A binder at this site has to cover exposed hydrophobic side chains while accommodating the charged ones interspersed among them. The target is a glycosyltransferase from an unclassified Rogerhendrixvirus, or possibly one domain of it, and the site lies mainly along a helix and a neighbouring strand.

Target sequence: MGTMKVPSLPIAEGIVPIPRVIHQVWVGGQPPYWVRQLWLRWDAFGVKNDFEVRRWTDNNTEHTISWRVAQEHNLTAVQMADFLRIEILALQGGLYMDSDTMPLRDLSSWVGLRPGWLAHGQSWLNSGEPTVSNAMIGMPKGTAFMSELFEHAVKALDRGVKNTFDIAGPKAYRRLLTDDMGIEVAHEDAFPAFREKQKRAERSLGRPMTVDELKVMYPAARVAHLSAESWVEGKIERRALDV

Starting minibinder, 63 residues: MIFKNKKEFIKFVKEVRKKYKIKNPDFVEYALLIFEIASDDGDVNERLAKAIVKRVYEMAKNR

Predicted complex (target, then binder):
Amino acid sequence: MGTMKVPSLPIAEGIVPIPRVIHQVWVGGQPPYWVRQLWLRWDAFGVKNDFEVRRWTDNNTEHTISWRVAQEHNLTAVQMADFLRIEILALQGGLYMDSDTMPLRDLSSWVGLRPGWLAHGQSWLNSGEPTVSNAMIGMPKGTAFMSELFEHAVKALDRGVKNTFDIAGPKAYRRLLTDDMGIEVAHEDAFPAFREKQKRAERSLGRPMTVDELKVMYPAARVAHLSAESWVEGKIERRALDV
Amino acid sequence: MIFKNKKEFIKFVKEVRKKYKIKNPDFVEYALLIFEIASDDGDVNERLAKAIVKRVYEMAKNR
């Protein structure tokens, strides 16, 4: 077992609200066009619903502990993004949203003075038990959960763990989550994990679904998690962003 | 003030671009795209229009 050089992420004392900030991450090069279009929809959402939207890219993450860990352990972009979201939420709080998501409905009920929360995961990632996702997360800053999760993830790297899910992915979250932490697993209706019916619909349509169509398919969902296949299969004109 | 259509909003954005000497070639285009998304659910008042332009300015500055 090697010596750990894990700086502890700070833990807040007392009750801290989840701030009205949305964090998105894309590292390891320029985001592709379809991601940039989804980012634009999140920018519009933020303006309409009074959320600040913050983007974390190669240009503004070199100061982070996650960047140092990624260099020291030669992490992939996906692995570095798993560390970054934990660090960002620990230091700043707010909502983390994967860059392949689309906002459907307001998120005011998912911030403020309430428990931190994780999106519901796909059951096939777990042998029949409820799972969690790290794709969409709400946290106040300074939770013990985020701090312990980051420490666990660095220790997993030092022990030579290779599986991304076990290092800082959904399995790490599930392993460390206990009932006494007060962290809520959101109902899958709010942040749906399963996209199979969406994929089937888009293949049948020969185009990506519109926001209105997604809202009909997901009547309670706040955010839709999209598939890269849906965007690649569609040749929808993304209005002037193709330049 | 309510921006009833693209032309009124584009005029506003071009005035802001000129006033603040914004040179990013995508500034008007991005502002218009956000306006179109925002206007799907209702009218865009002056406060919201300013917020759109401010966001696009921040995006252009932090490229």

The target helix presented L40, A44 and V47 among the charged R41, D43 and K48, while the strand carried E52 through R55. The binder faced them with its second and third helices. All structures and binding outcomes here were predicted by computation, and none came from an assay. Each trial mutated the baseline, meaning the best design up to that point.

## Trial 1: position 55

The first mutation was R to K at position 55, in binder helix 3. The arginine had touched target V47, formed a salt bridge with D43 and hydrogen-bonded to the V53 backbone, but lay near the target's own R55. Predicted binding was stronger, and the mutation was kept. In a shifted pose, lysine retained the D43 and V47 contacts, and relief of charge repulsion probably outweighed the lost hydrogen bond.

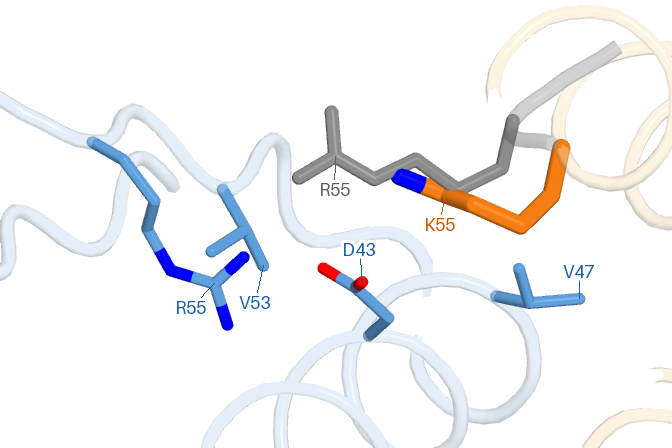
R to K at position 55, with the old side chain gray, the new one orange and target D43, V47, V53 and R55 blue. Each close-up shows one of several predicted models, with close polar atoms joined by dashes; a bond that most other predictions lack is treated as absent in the text.

## Trial 2: position 41

D to E at position 41 lengthened a binder loop residue that had no steady target contact. Predicted binding became far weaker, with no reliable pose. The loop may depend on aspartate's particular geometry.

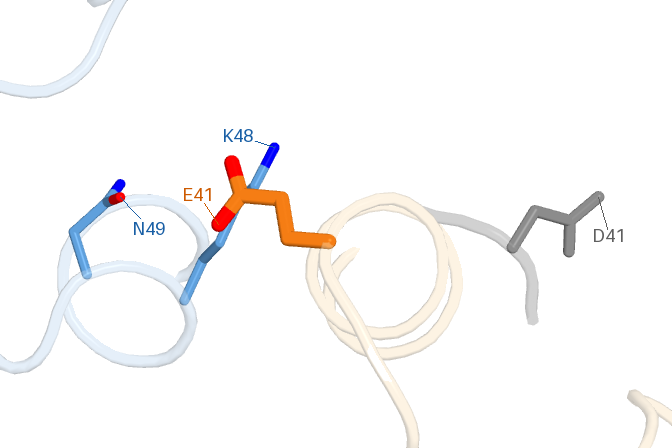
D to E at position 41, overlaid on the baseline pose near target K48 and N49.

## Trial 3: positions 38 and 52

A to V at position 38, in helix 2, came with I to L at position 52, in helix 3. The alanine had rested against target V47 and K48, while the isoleucine grazed V47. The pair gave much weaker predicted binding and was dropped. No dependable pose emerged, and neither mutation could be blamed individually.

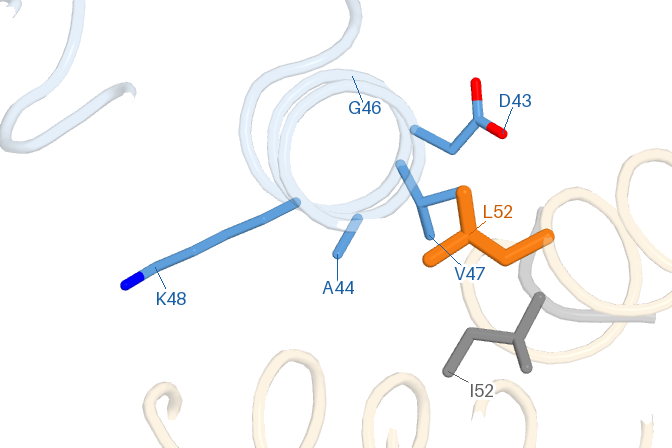
I to L at position 52, overlaid on the baseline pose near target D43, V47 and K48.

## Trial 4: positions 38, 48 and 58

A to V at position 38 was combined with two helix 3 mutations, L to I at position 48 and E to K at position 58. The alanine had contacted target V47 and K48, the leucine had brushed V47, and the glutamate had no steady partner. Predicted binding strengthened, and all three entered the baseline.

The pose shifted, placing binder V38 against target A44 and V47, with binder I48 still peripheral. Binder K58 formed a salt bridge with target E52, and binder Y30 gained packing and a hydrogen bond with target D43, although binder D40 lost its salt bridge to target K48. The charge reversal plausibly helped, but its share was not isolated.

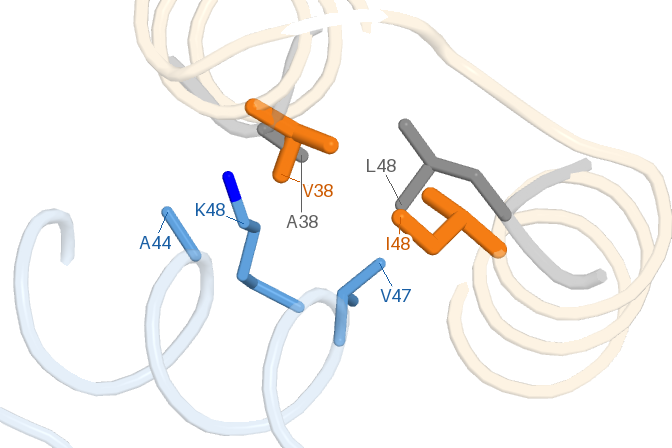
A to V at position 38 and L to I at position 48 near target A44, V47 and K48, with the old binder overlaid on the new pose.

## Trial 5: positions 32 and 33

Helix 2 received L to H at position 32 and L to Q at position 33. Only the second leucine had a steady partner, target L40. Predicted binding was weaker, so both leucines stayed. Glutamine still reached L40, but the pose moved and binder Y30 no longer packed against target D43. Polar replacements may have suited this hydrophobic stretch poorly.

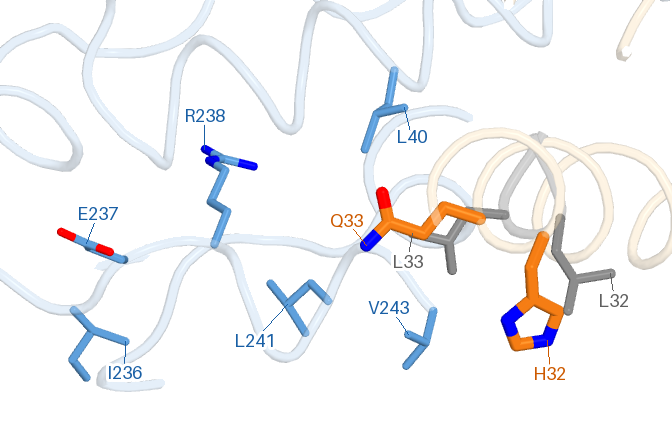
L to H at position 32 and L to Q at position 33, near target L40 and L241.

## Trial 6: positions 41 and 42

The binder loop took D to N at position 41 and G to F at position 42. The aspartate by now touched target K48 and made a backbone hydrogen bond to it, while the glycine skimmed it. Far weaker predicted binding followed, without a trustworthy pose. Losing either the charge or glycine's flexibility could have disturbed the loop.

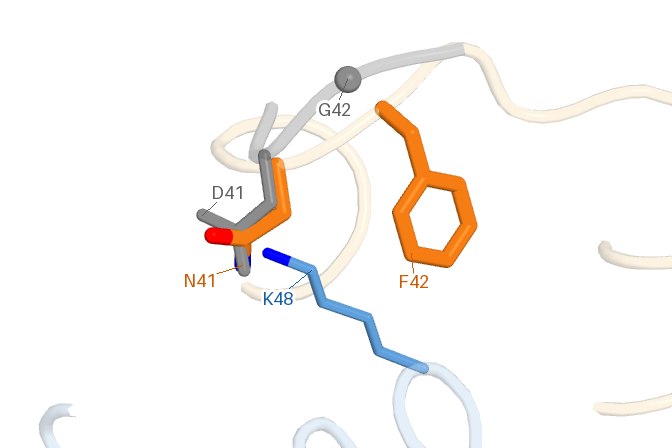
D to N at position 41 and G to F at position 42, beside target K48.

## Trial 7: position 33

L to I at position 33 altered a side chain lying against target L40. This weakened predicted binding greatly. Isoleucine met target L241 instead, and binder Y30 lost contacts with target L40 and D43. Branching nearer the backbone probably fitted poorly, despite similar hydrophobicity.

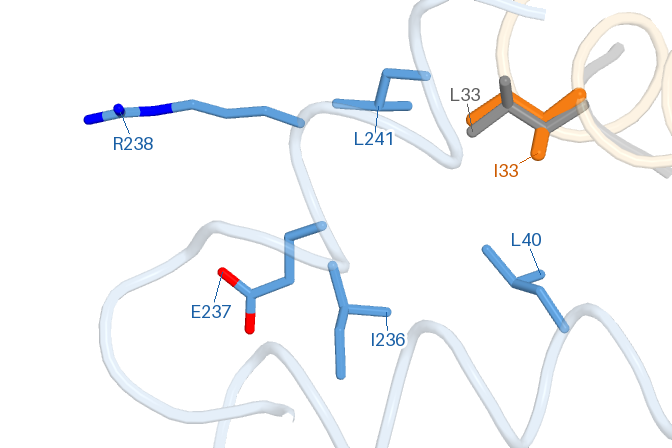
L to I at position 33, with target L40 and L241.

## Trial 8: positions 7 and 37

K to E at position 7, in helix 1, accompanied I to L at position 37, in helix 2. The lysine had no steady target contact, whereas the isoleucine touched target L40, R41 and A44. Stronger predicted binding made this the new baseline. In a shifted pose, leucine kept L40 and A44, and the glutamate stayed off the interface. Leucine's greater helix propensity may have contributed, but the contacts offered no clear explanation.

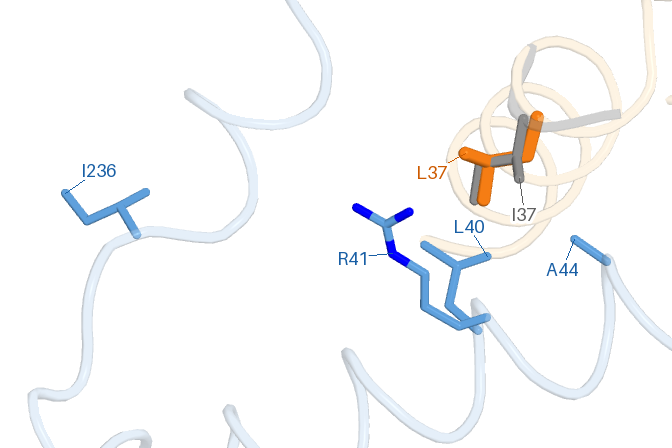
I to L at position 37, with target L40, R41 and A44.

## Trial 9: positions 34 and 51

I to W at position 34 and A to T at position 51 replaced residues touching target D43 and V47, respectively. The variant was far weaker in predicted binding. Threonine kept V47, and tryptophan spread across target L40, D43, A44 and V47, but binder Y30 lost its hydrogen bonds to the target. The large ring may have gained contacts by displacing better ones.

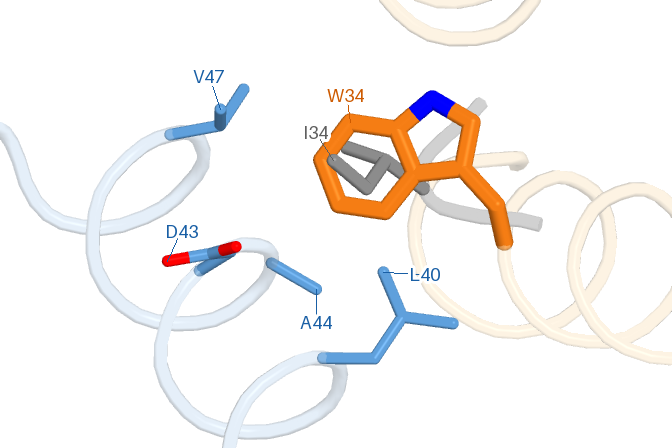
I to W at position 34, with target L40, D43, A44 and V47.

## Trial 10: positions 30, 48 and 51

This trial combined Y to A at position 30, I to N at position 48 and A to L at position 51. The tyrosine had packed and hydrogen-bonded with target L40 and D43, the isoleucine had grazed target V47, and the alanine had sat against it. Predicted binding weakened sharply, and the binder could not be placed confidently. Removing the tyrosine was a plausible cause, as was crowding at position 51.

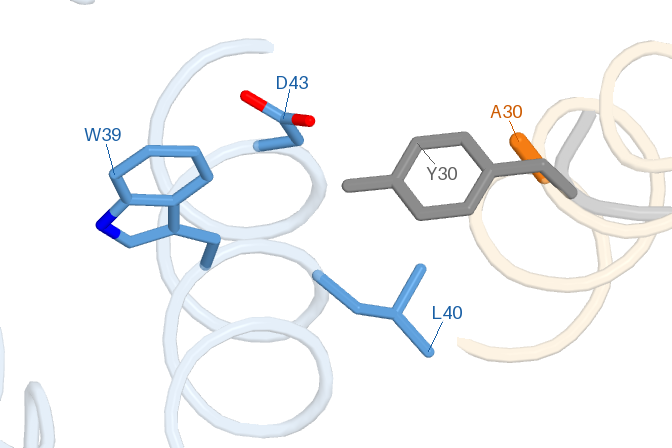
Y to A at position 30, overlaid on the baseline pose near target W39, L40 and D43.

## Trial 11: position 52

I to W at position 52 enlarged a residue in contact with target V47. The result was much weaker predicted binding and an uncertain pose. There was probably too little room for an indole ring.

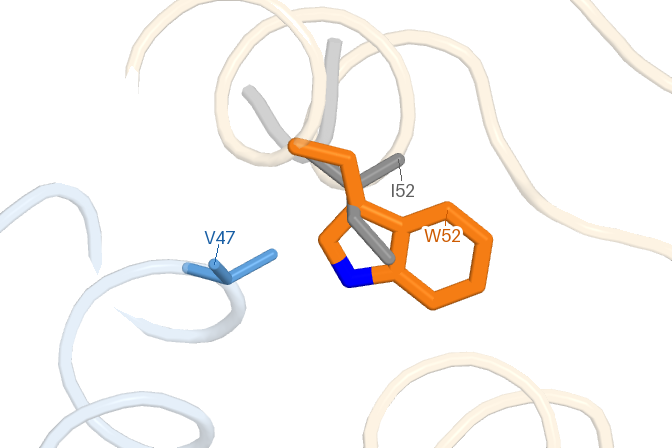
I to W at position 52, overlaid on the baseline pose beside target V47.

## Trial 12: position 29

E to Q at position 29 neutralised a helix 2 residue lacking a steady target partner. Predicted binding was essentially unchanged, and the baseline stood. Glutamine reached target A240, while binder Y30 lost its hydrogen bond to the target L40 backbone, so gains and losses may have cancelled.

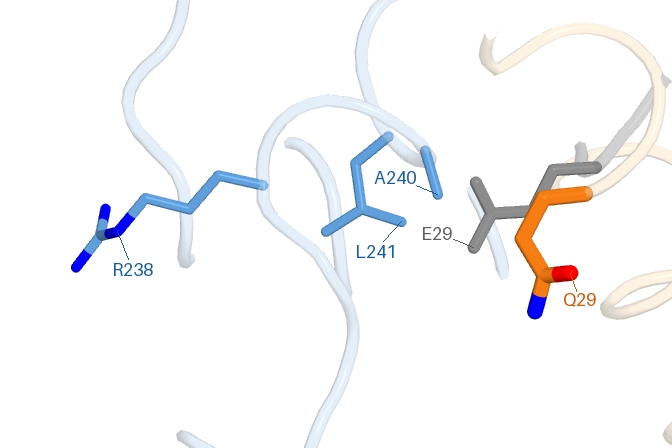
E to Q at position 29, with target R238, A240 and L241.

## Trial 13: position 34

I to L at position 34 reshaped a helix 2 side chain resting on target D43. Predicted binding came out far weaker. Leucine additionally touched target L40 and A44, but the pose shifted, costing binder Y30 its packing with target D43 and binder V38 its contact with target V47. As with tryptophan, a different shape here seemed to unseat the helix.

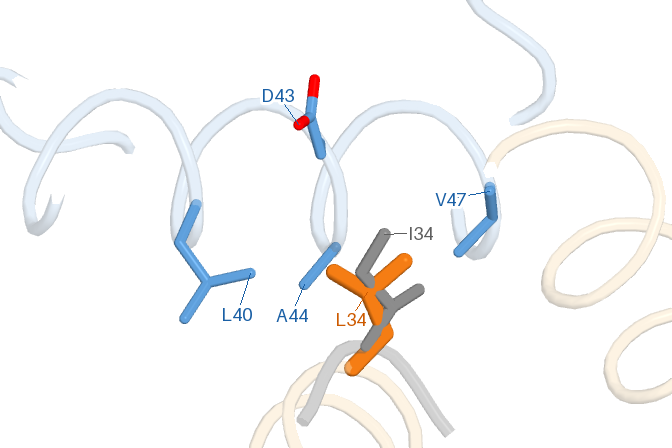
I to L at position 34, with target L40, D43, A44 and V47.

## Trial 14: position 33

L to V at position 33 shortened one of the side chains covering target L40. Predicted binding was weaker. Valine still touched L40, but binder L37 no longer did. Together with the glutamine and isoleucine variants, this suggested a preference for leucine's shape and hydrophobicity.

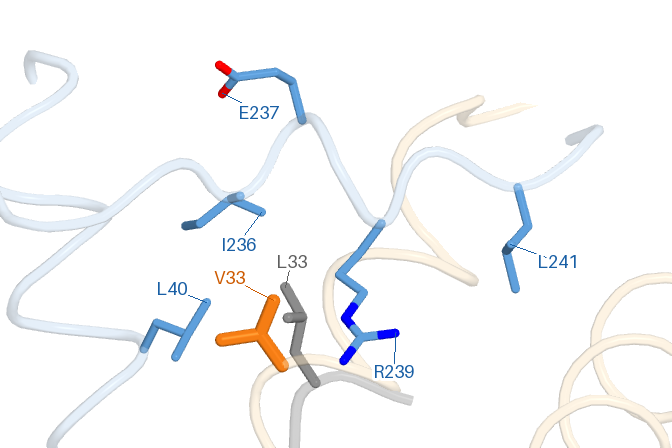
L to V at position 33, with target L40 and L241.

## Trial 15: position 29

E to V at position 29 replaced the glutamate that had no steady target contact. This time predicted binding was much weaker. Valine found no partner either, and in the shifted pose binder Y30 and I34 lost their packing against target D43. Since glutamine had been tolerated, valine's poorer helix propensity was a likelier cause than the lost charge.

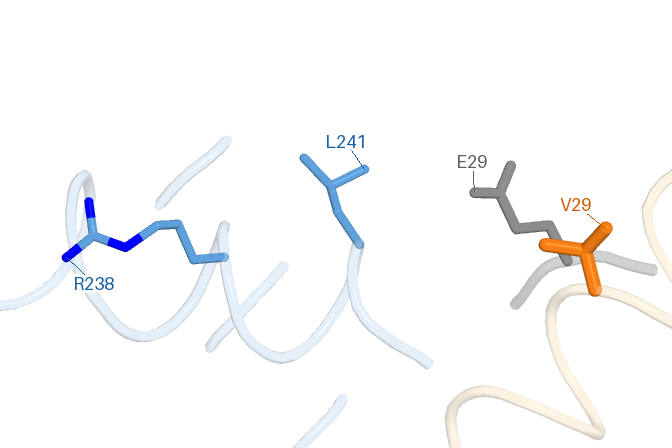
E to V at position 29, near target R238 and L241.

## Trial 16: position 52

I to L at position 52 was made alone, at a residue lying against target V47. Predicted binding grew stronger, and the mutation was kept. Leucine touched the same residue, so the contacts did not explain the gain. The mutation had been part of the losing pair in trial 3, showing that a result in one background need not transfer to another.

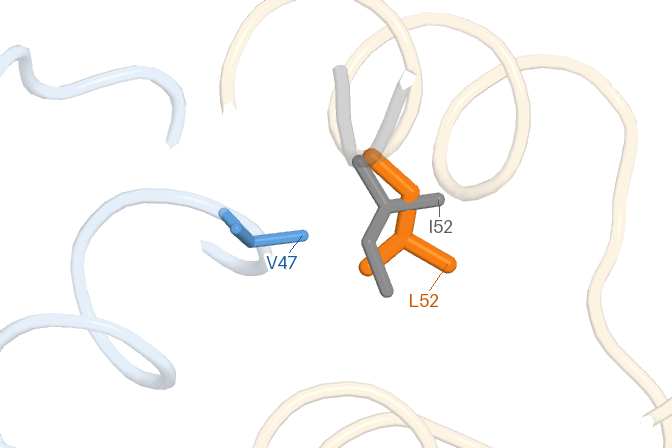
I to L at position 52, beside target V47.

## The resulting design

The trial 16 design was the best overall, with far stronger predicted binding than the start and a confidently modelled interface. It carried E7, L37, V38, I48, L52, K55 and K58 as its changes.

Final sequence: MIFKNKEEFIKFVKEVRKKYKIKNPDFVEYALLIFELVSDDGDVNERIAKALVKKVYKMAKNR

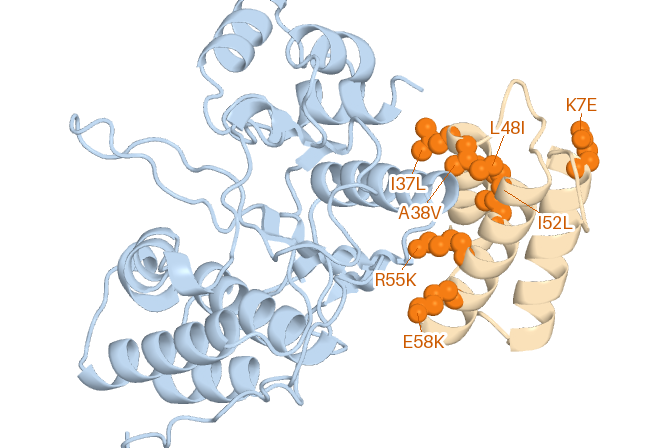
The final complex, with the target pale blue, the binder pale orange and side chains that differ from the start as orange spheres.

The predictions favored modest aliphatic side chains over the target helix: binder L33 and L37 on target L40, binder L37 and V38 on target A44, and binder V38, A51 and L52 around target V47. Target D43 was best served by the binder's hydrogen-bonding Y30, aliphatic I34 and positive K55, and target E52 paired with binder K58. Binder R47 and I48 held target K48 through a hydrogen bond to its backbone and packing, respectively.

The predictions disfavored variants with tryptophan at binder position 34 or 52, replacements for L33 or I34, valine at position 29, or changes to the loop at positions 41 and 42. Additional contacts were no guarantee of improvement, and every variant that lost the packing of binder Y30 against target D43 had weaker predicted binding.